User: The target is a type II toxin-antitoxin system RelE/ParE family toxin from Erythrobacteraceae.

Target sequence: MKPIRFRREAEHDLREIIAYFDGVAPEALVRIADDIWRALELIRQFPAIGVRIEGRSFRRVVSRRYKFKIAYLNERDCVTVLGIFRHQDRES

Starting minibinder: NESFEAKHRLYSIILQTLEEKLAEVEASGTEEQRRRMRRRVRDFKRRFRRMMRTPEMREWRRERRRQ

Predicted starting complex, target first:
């Protein structure tokens, strides 16, 4: 299976999610990490499972528990995470 | 074993973010804010350490060290 890489924008998204939940529900941070990790594992096993965004090369999955939207590229040598969003799509 | 690498990376990013927040609170926060943030960092480190102690994770770390 391919390694997962986080693009800088995706790491920034993670930091914002962590900062938000640390302020409102810090006990959820471990569950958030597990939810995102399980979605990433699904992507590694089935890289074509994500919905392709029309007119774009990237795909998207939604995490099971907290419904994080994870945008990613299925590249030859890796899966590259482009962004992680909670509730709404963005044009990025 | 590459799935454990992704999990390790994800938890590492979380810890790094919390430690950066702690540094900010240490520099400019109230005593109560510092105490709360120190506890949150410690609690997450404990969970991270527990995750690293699972048999599967220990084997993954052992393999990685040989390389």
């Amino acid at each position: 299976m391919k390694p997962i890489r986080f693009r800088r924008e995706a790491e920034h998204d993670l930091r914002e999610i962590i900062a938000y939940f640390d302020g409102v529900a810090p006990e959820a941070l471990v569950r958030i990490a597990d939810d995102i990790w399980r979605a990433l594992e699904l992507i590694r096993q089935f890289p074509a499972i994500g919905v392709r965004i029309e007119g774009r090369s990237f795909r998207r999955v939604v995490s099971r528990r907290y419904k994080f939207k994870i945008a990613y590229l299925n590249e030859r040598d890796c899966v590259t995470v482009l962004g992680i969003f909670r509730h709404q799509d963005r044009e990025s | 074993n590459e799935s454990f690498e992704a999990k390790h990376r994800l938890y590492s990013i979380i810890l790094q973010t919390l430690e950066e927040k702690l540094a900010e609170v240490e520099a400019s926060g109230t005593e109560e804010q510092r105490r709360r943030m120190r506890r949150r960092v410690r609690d997450f480190k404990r969970r991270f350490r527990r995750m690293m102690r699972t048999p599967e994770m220990r084997e993954w770390r052992r393999e990685r060290r040989r390389q």

All structures and binding outcomes here are computed predictions, not measurements.

The first variant is L18G+F44R. Binder L18, on helix 1, rests against target D22 and L29, while binder F44, on helix 2, grazes target V30. With these swaps, would the binder hold the target more firmly?

Model: No, the predicted hold is about as firm as before. G18 only brushes target D22, but R44 forms a salt bridge with it, and several helix 1 contacts shift. The new charge pair may offset the lost packing. The starting design remains the template, the best so far, on which the next swaps are made.

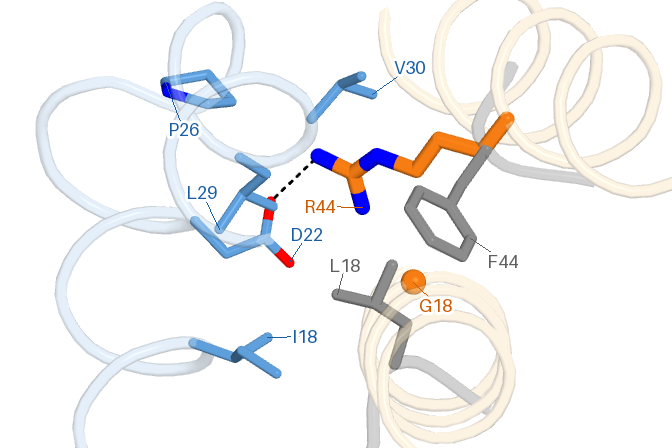
L18G+F44R near target D22, L29 and V30, with old side chains gray, new ones orange and target residues blue. Each close-up shows one of several predicted models, with close polar atoms joined by dashes; the text counts only contacts that most of the models share.

User: Binder K7 lies against target W37, and binder I13 against target F6, E11 and L14. Explain what K7L+I13V does to binding.

Model: It impairs predicted binding and is dropped. The variant cannot be placed reliably on the target, so its contacts are unknown. Leucine removes lysine's charge and reach, and valine shortens a packing side chain; either could be responsible.

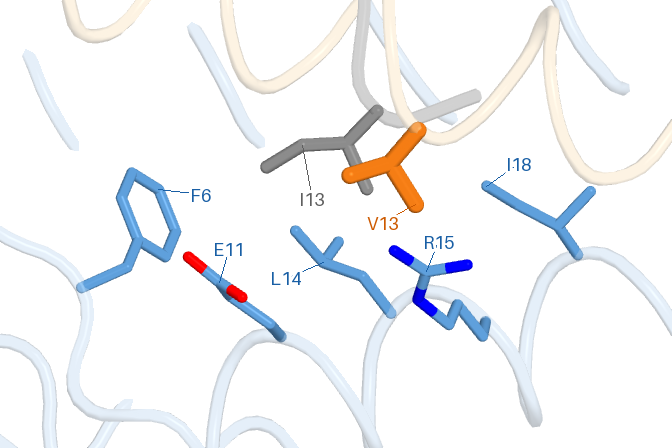
I13V beside target F6, E11 and L14.

User: Binder E2 has a backbone hydrogen bond with target R44. Binder R9 leans on target F6 and forms a salt bridge with target E11. Is E2A+R9Q an upgrade or a downgrade?

Model: Neither; it is a predicted sideways move, and the template stays. A2 touches target P3, and Q9 keeps target F6 without the salt bridge. Binder R40 also loses its hydrogen bond to the backbone of target D22. These polar links appear dispensable here.

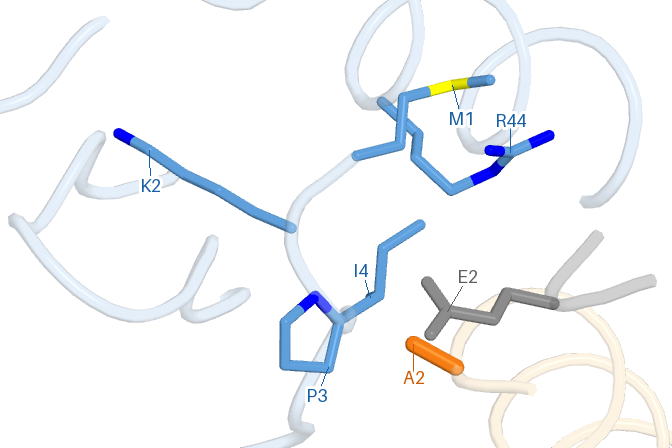
E2A near target P3, I4 and R44.

User: R9K+Q16E changes that same binder R9, along with Q16, which only skims target R15. Would the hold be firmer?

Model: No, it is modelled as about equally firm, so neither swap is kept. K9 preserves both the packing on target F6 and the salt bridge to E11, while binder E16 pairs with target R15. An extra salt bridge may add little because water already solvates both charges well.

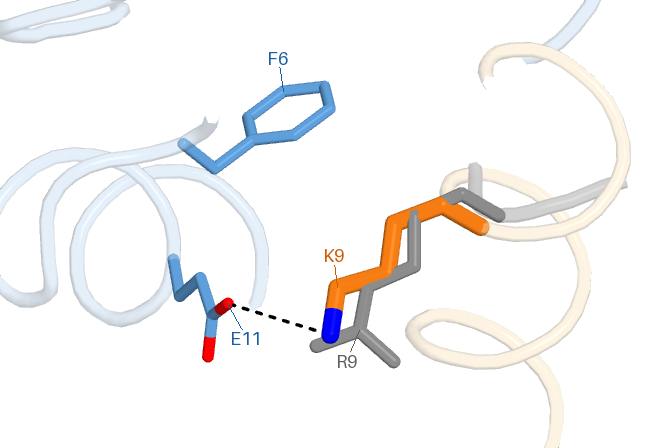
R9K beside target F6 and E11.

User: Binder K21 and R40 both form salt bridges with target D22. R40 also hydrogen-bonds to that residue's backbone and presses against target D22 and P26. What does K21S+R40M do to binding?

Model: It impairs computed binding and is set aside. No dependable bound arrangement emerges. Removing both positive partners together plausibly leaves the acidic target D22 poorly matched, though the swaps' separate effects are unknown.

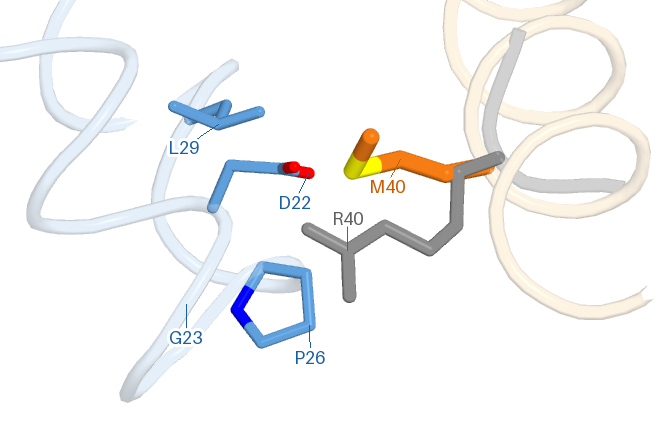
R40M near target D22 and P26, with the variant laid onto the earlier design's pose.

User: Binder L10 nestles among target L14, A33, I36 and W37, and binder F44 lightly touches target V30. Is L10N+F44H an upgrade or a downgrade?

Model: A predicted downgrade, with no trustworthy placement, so the template stands. Putting polar asparagine into a hydrophobic patch is the likely problem, since its amide would shed water with few partners in return. F44H may also contribute.

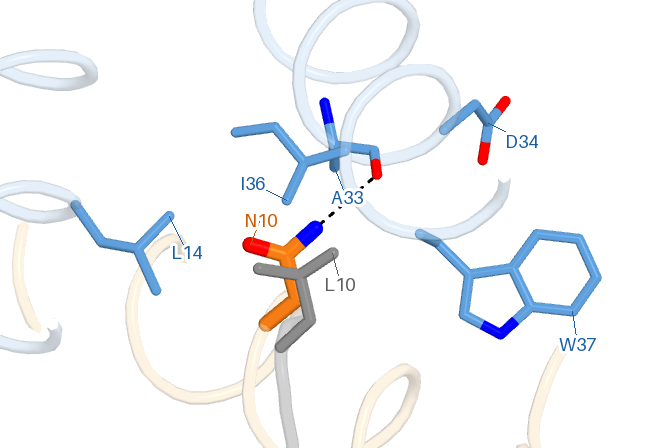
L10N among target L14, A33, I36 and W37.

User: K7I+I13V again changes the binder's contacts with target W37 and with target F6, E11 and L14. Would this version hold more firmly?

Model: No, less firmly in the prediction, and it is not kept. Its position on the target is uncertain. Both variants with I13V also replace binder K7, so they cannot show which change is harmful.

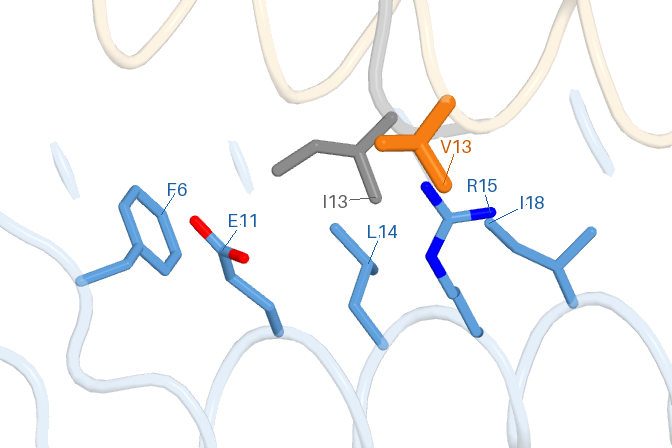
I13V near target F6, E11, L14 and R15.

User: Binder E2 has its backbone hydrogen bond with target R44, and binder R40 engages target D22 and P26. Explain what E2Q+R40H does to binding.

Model: It enhances predicted binding, and this variant becomes the template. Q2 rests on target P3. H40 hydrogen-bonds to target D22 and stays against P26, while binder S3 gains a hydrogen bond to target E41. A compact polar ring may suit this spot without needing a salt bridge, but neither swap can take the credit alone.

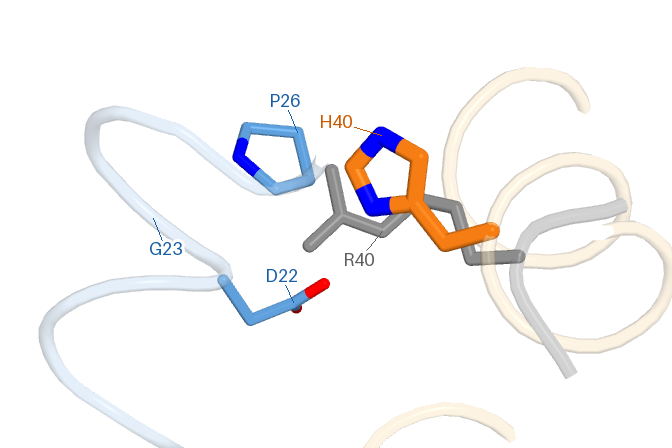
R40H beside target D22, G23 and P26.

User: Binder K7 contacts target W37, and binder I14 sits against target I18 and A33. Is K7Q+I14L an upgrade or a downgrade?

Model: A large predicted downgrade, so it is discarded. There is no reliable complex to inspect. Glutamine is shorter than lysine and uncharged, while leucine branches differently from isoleucine, so either could disturb the fit.

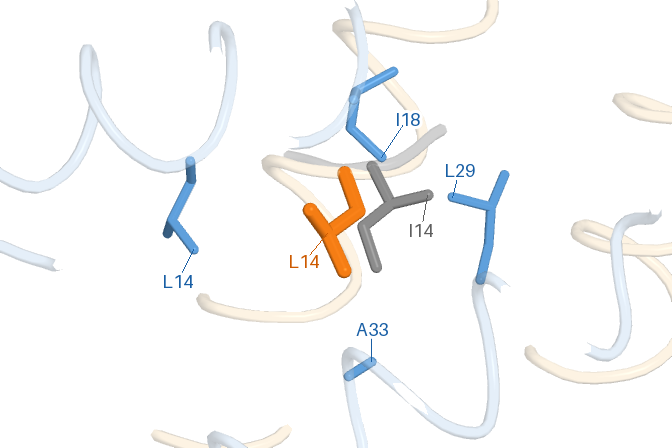
I14L among target L14, I18, L29 and A33.

User: Would K7V alone, replacing the binder lysine that lies on target W37, give a firmer hold?

Model: No, the computed hold is far weaker, with no convincing placement, and K7 stays. This single swap shows that the position matters. Lysine's long, flexible chain probably lies along the tryptophan ring, perhaps with a favorable attraction between charge and ring. That would also fit the losses in the variants carrying leucine, isoleucine or glutamine here.

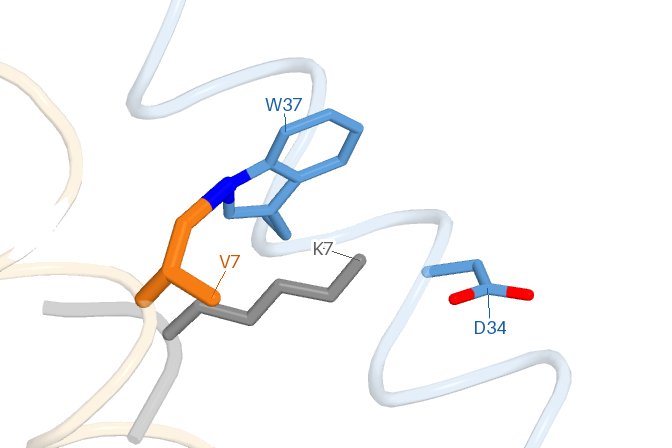
K7V beside target D34 and W37.

User: Binder Q2 touches target P3, and binder I14 meets target I18 and A33. What does Q2M+I14K do to binding?

Model: It severely impairs modelled binding, and the template is unchanged. The bound geometry is unresolved. Burying a lysine's charge against nonpolar target residues is the likelier cause, although Q2M is not tested separately.

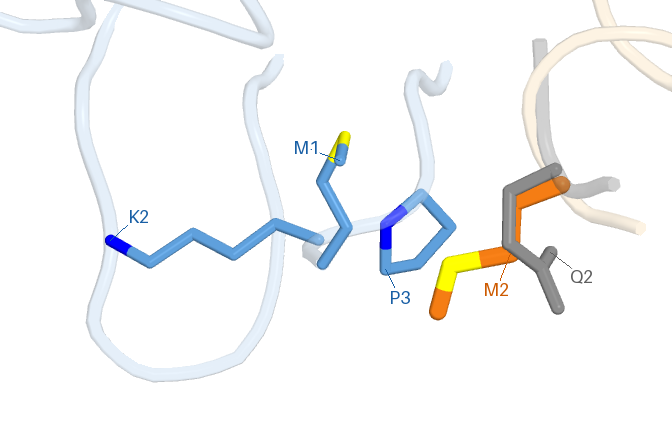
Q2M near target M1, K2 and P3, with the variant superimposed on the earlier design's pose.

User: Binder S3 has a backbone hydrogen bond with target W37, hydrogen-bonds to target E41, and touches target E41 and R44. Binder Y11 rests on target A33 and hydrogen-bonds to target D34. Is S3R+Y11V an upgrade or a downgrade?

Model: A downgrade by prediction, and it is left behind. Without a credible placement the cause is tentative: arginine may crowd a site that fits serine, and valine cannot supply tyrosine's hydrogen bond.

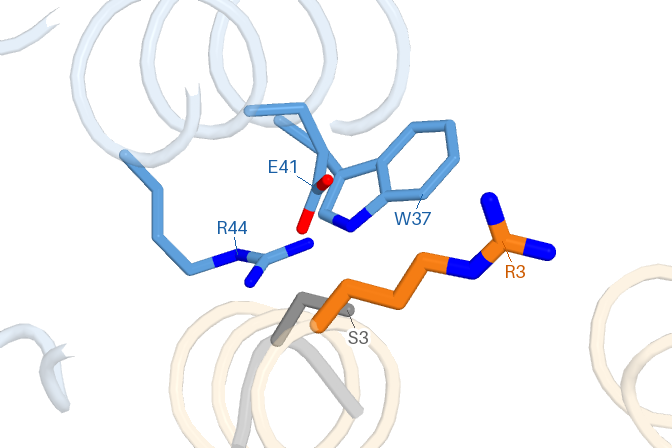
S3R near target W37, E41 and R44.

User: Binder M37, on helix 2, lies against target D22. With M37Q, would the binder hold on more firmly?

Model: Yes, far more firmly in the prediction, and M37Q joins the template. Q37 hydrogen-bonds to target D22, so a similarly sized amide probably suits the carboxylate better than greasy methionine does. Helix 1 gains contacts too: binder I13 touches target R15, binder T17 hydrogen-bonds to it, and binder I14 reaches target L29.

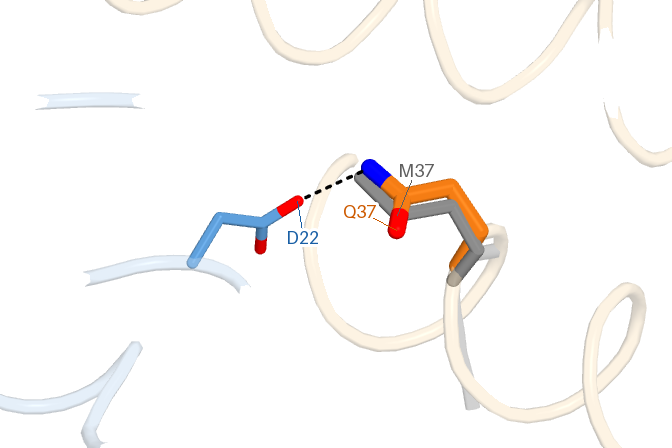
M37Q beside target D22.

User: Binder Q2 now rests against target P3 and R44. Explain what Q2E does to binding.

Model: It leaves expected binding about unchanged, and Q2 stays. E2 keeps target P3 but loses the contact with target R44. Since restoring the original glutamate matters so little, the earlier gain from E2Q+R40H probably owes more to H40.

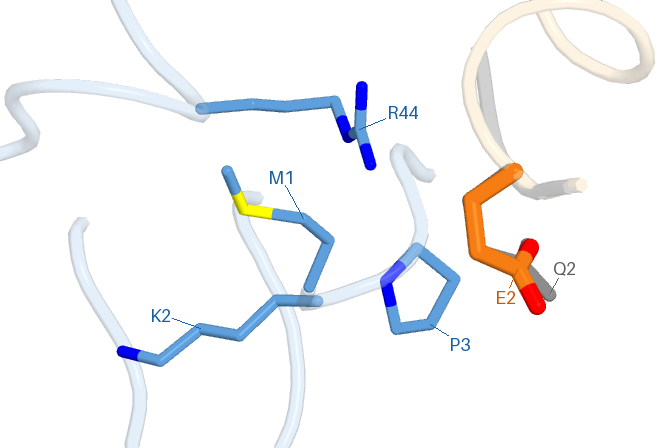
Q2E near target P3 and R44.

User: In this template, binder R9 leans on target F6, and binder I13 on target E11, L14 and R15. Is R9H+I13N an upgrade or a downgrade?

Model: A predicted upgrade, and both swaps enter the template. H9 keeps target F6 and hydrogen-bonds to target E11; N13 keeps target L14 and hydrogen-bonds to target R15. Binder T17 loses its own bond to R15 but gains target A19, and binder L10 picks up target L14. This partly charged surface seems to suit side chains that both pack and hydrogen-bond, though each swap's share is unknown.

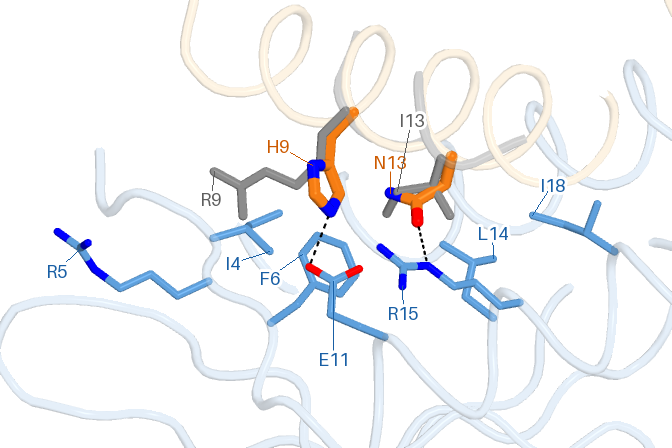
R9H+I13N beside target F6, E11, L14 and R15.

User: Binder E5 makes no lasting contact with the target. Would E5A give a firmer hold?

Model: No, the computed hold is about the same, and the swap is not adopted. A5 has no consistent partner either, which suggests this position lies outside the interface.

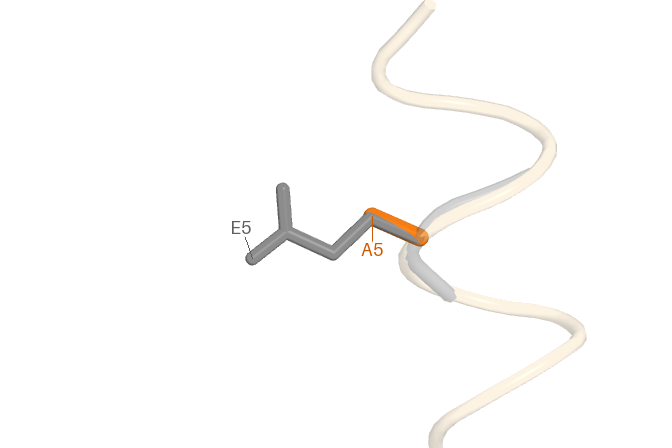
E5A, with no target residue near enough to be drawn.

User: Binder Q2 still touches target P3 and R44. What does Q2E do to binding in the current template?

Model: It leaves predicted binding essentially unchanged, so Q2 remains. E2 touches only target P3, and binder N13 gains a hydrogen bond to target E11 without evident benefit. Position 2 seems indifferent to amide or acid.

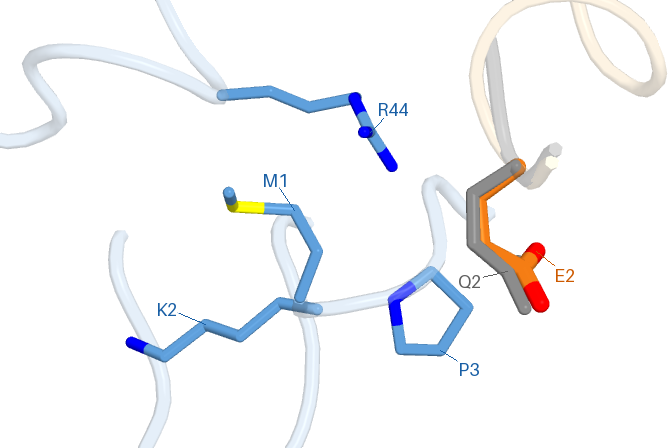
Q2E beside target M1, K2, P3 and R44.

User: Q2E+A6I pairs that swap with one at binder A6, which just brushes target I4 and W37. Is it an upgrade or a downgrade?

Model: Neither; it is modelled as a sideways move, and the template holds. I6 fits against target I4, W37 and L40. E2 touches target P3 and R44 and hydrogen-bonds to the backbone of target I4, while binder L10 gains target A33. The contacts do not explain why this fuller interface brings no gain.

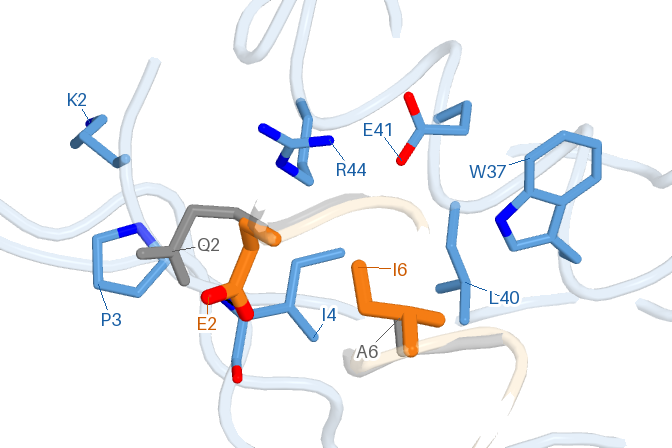
Q2E+A6I near target P3, I4, W37, L40 and R44.

User: Which design is best overall?

Model: The one carrying E2Q+R9H+I13N+M37Q+R40H. It is predicted to bind far better than the starting design, and its interface is modelled with confidence.

Final sequence: NQSFEAKHHLYSNILQTLEEKLAEVEASGTEEQRRRQRRHVRDFKRRFRRMMRTPEMREWRRERRRQ

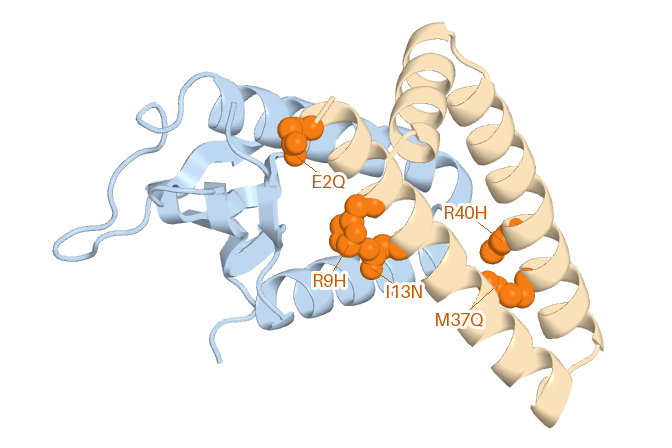
The final complex, with the target pale blue, the binder pale orange and side chains that differ from the start as orange spheres.

User: What does this target want from a binder?

Model: The predictions favor a hydrophobic stripe on helix 1, with binder L10 against target L14, I36 and W37, and binder I14 against target I18 and L29. Beside it, they favor binder K7 on target W37, with a small S3 near target E41 and Y11 reaching target D34, though the evidence for those two comes from a paired swap.

Around that stripe, they favor polar side chains that hydrogen-bond to charged residues: binder H9 and N13 for target E11 and R15, and binder Q37 and H40 on helix 2 for target D22. Q37 gives the clearest gain from a single swap.

They argue against replacing binder K7 and, less certainly, against polar residues at binder positions 10 and 14 or stripping target D22 of its polar partners. Added salt bridges or packing at binder positions 6, 16 and 44 bring no predicted gain in the combinations tried.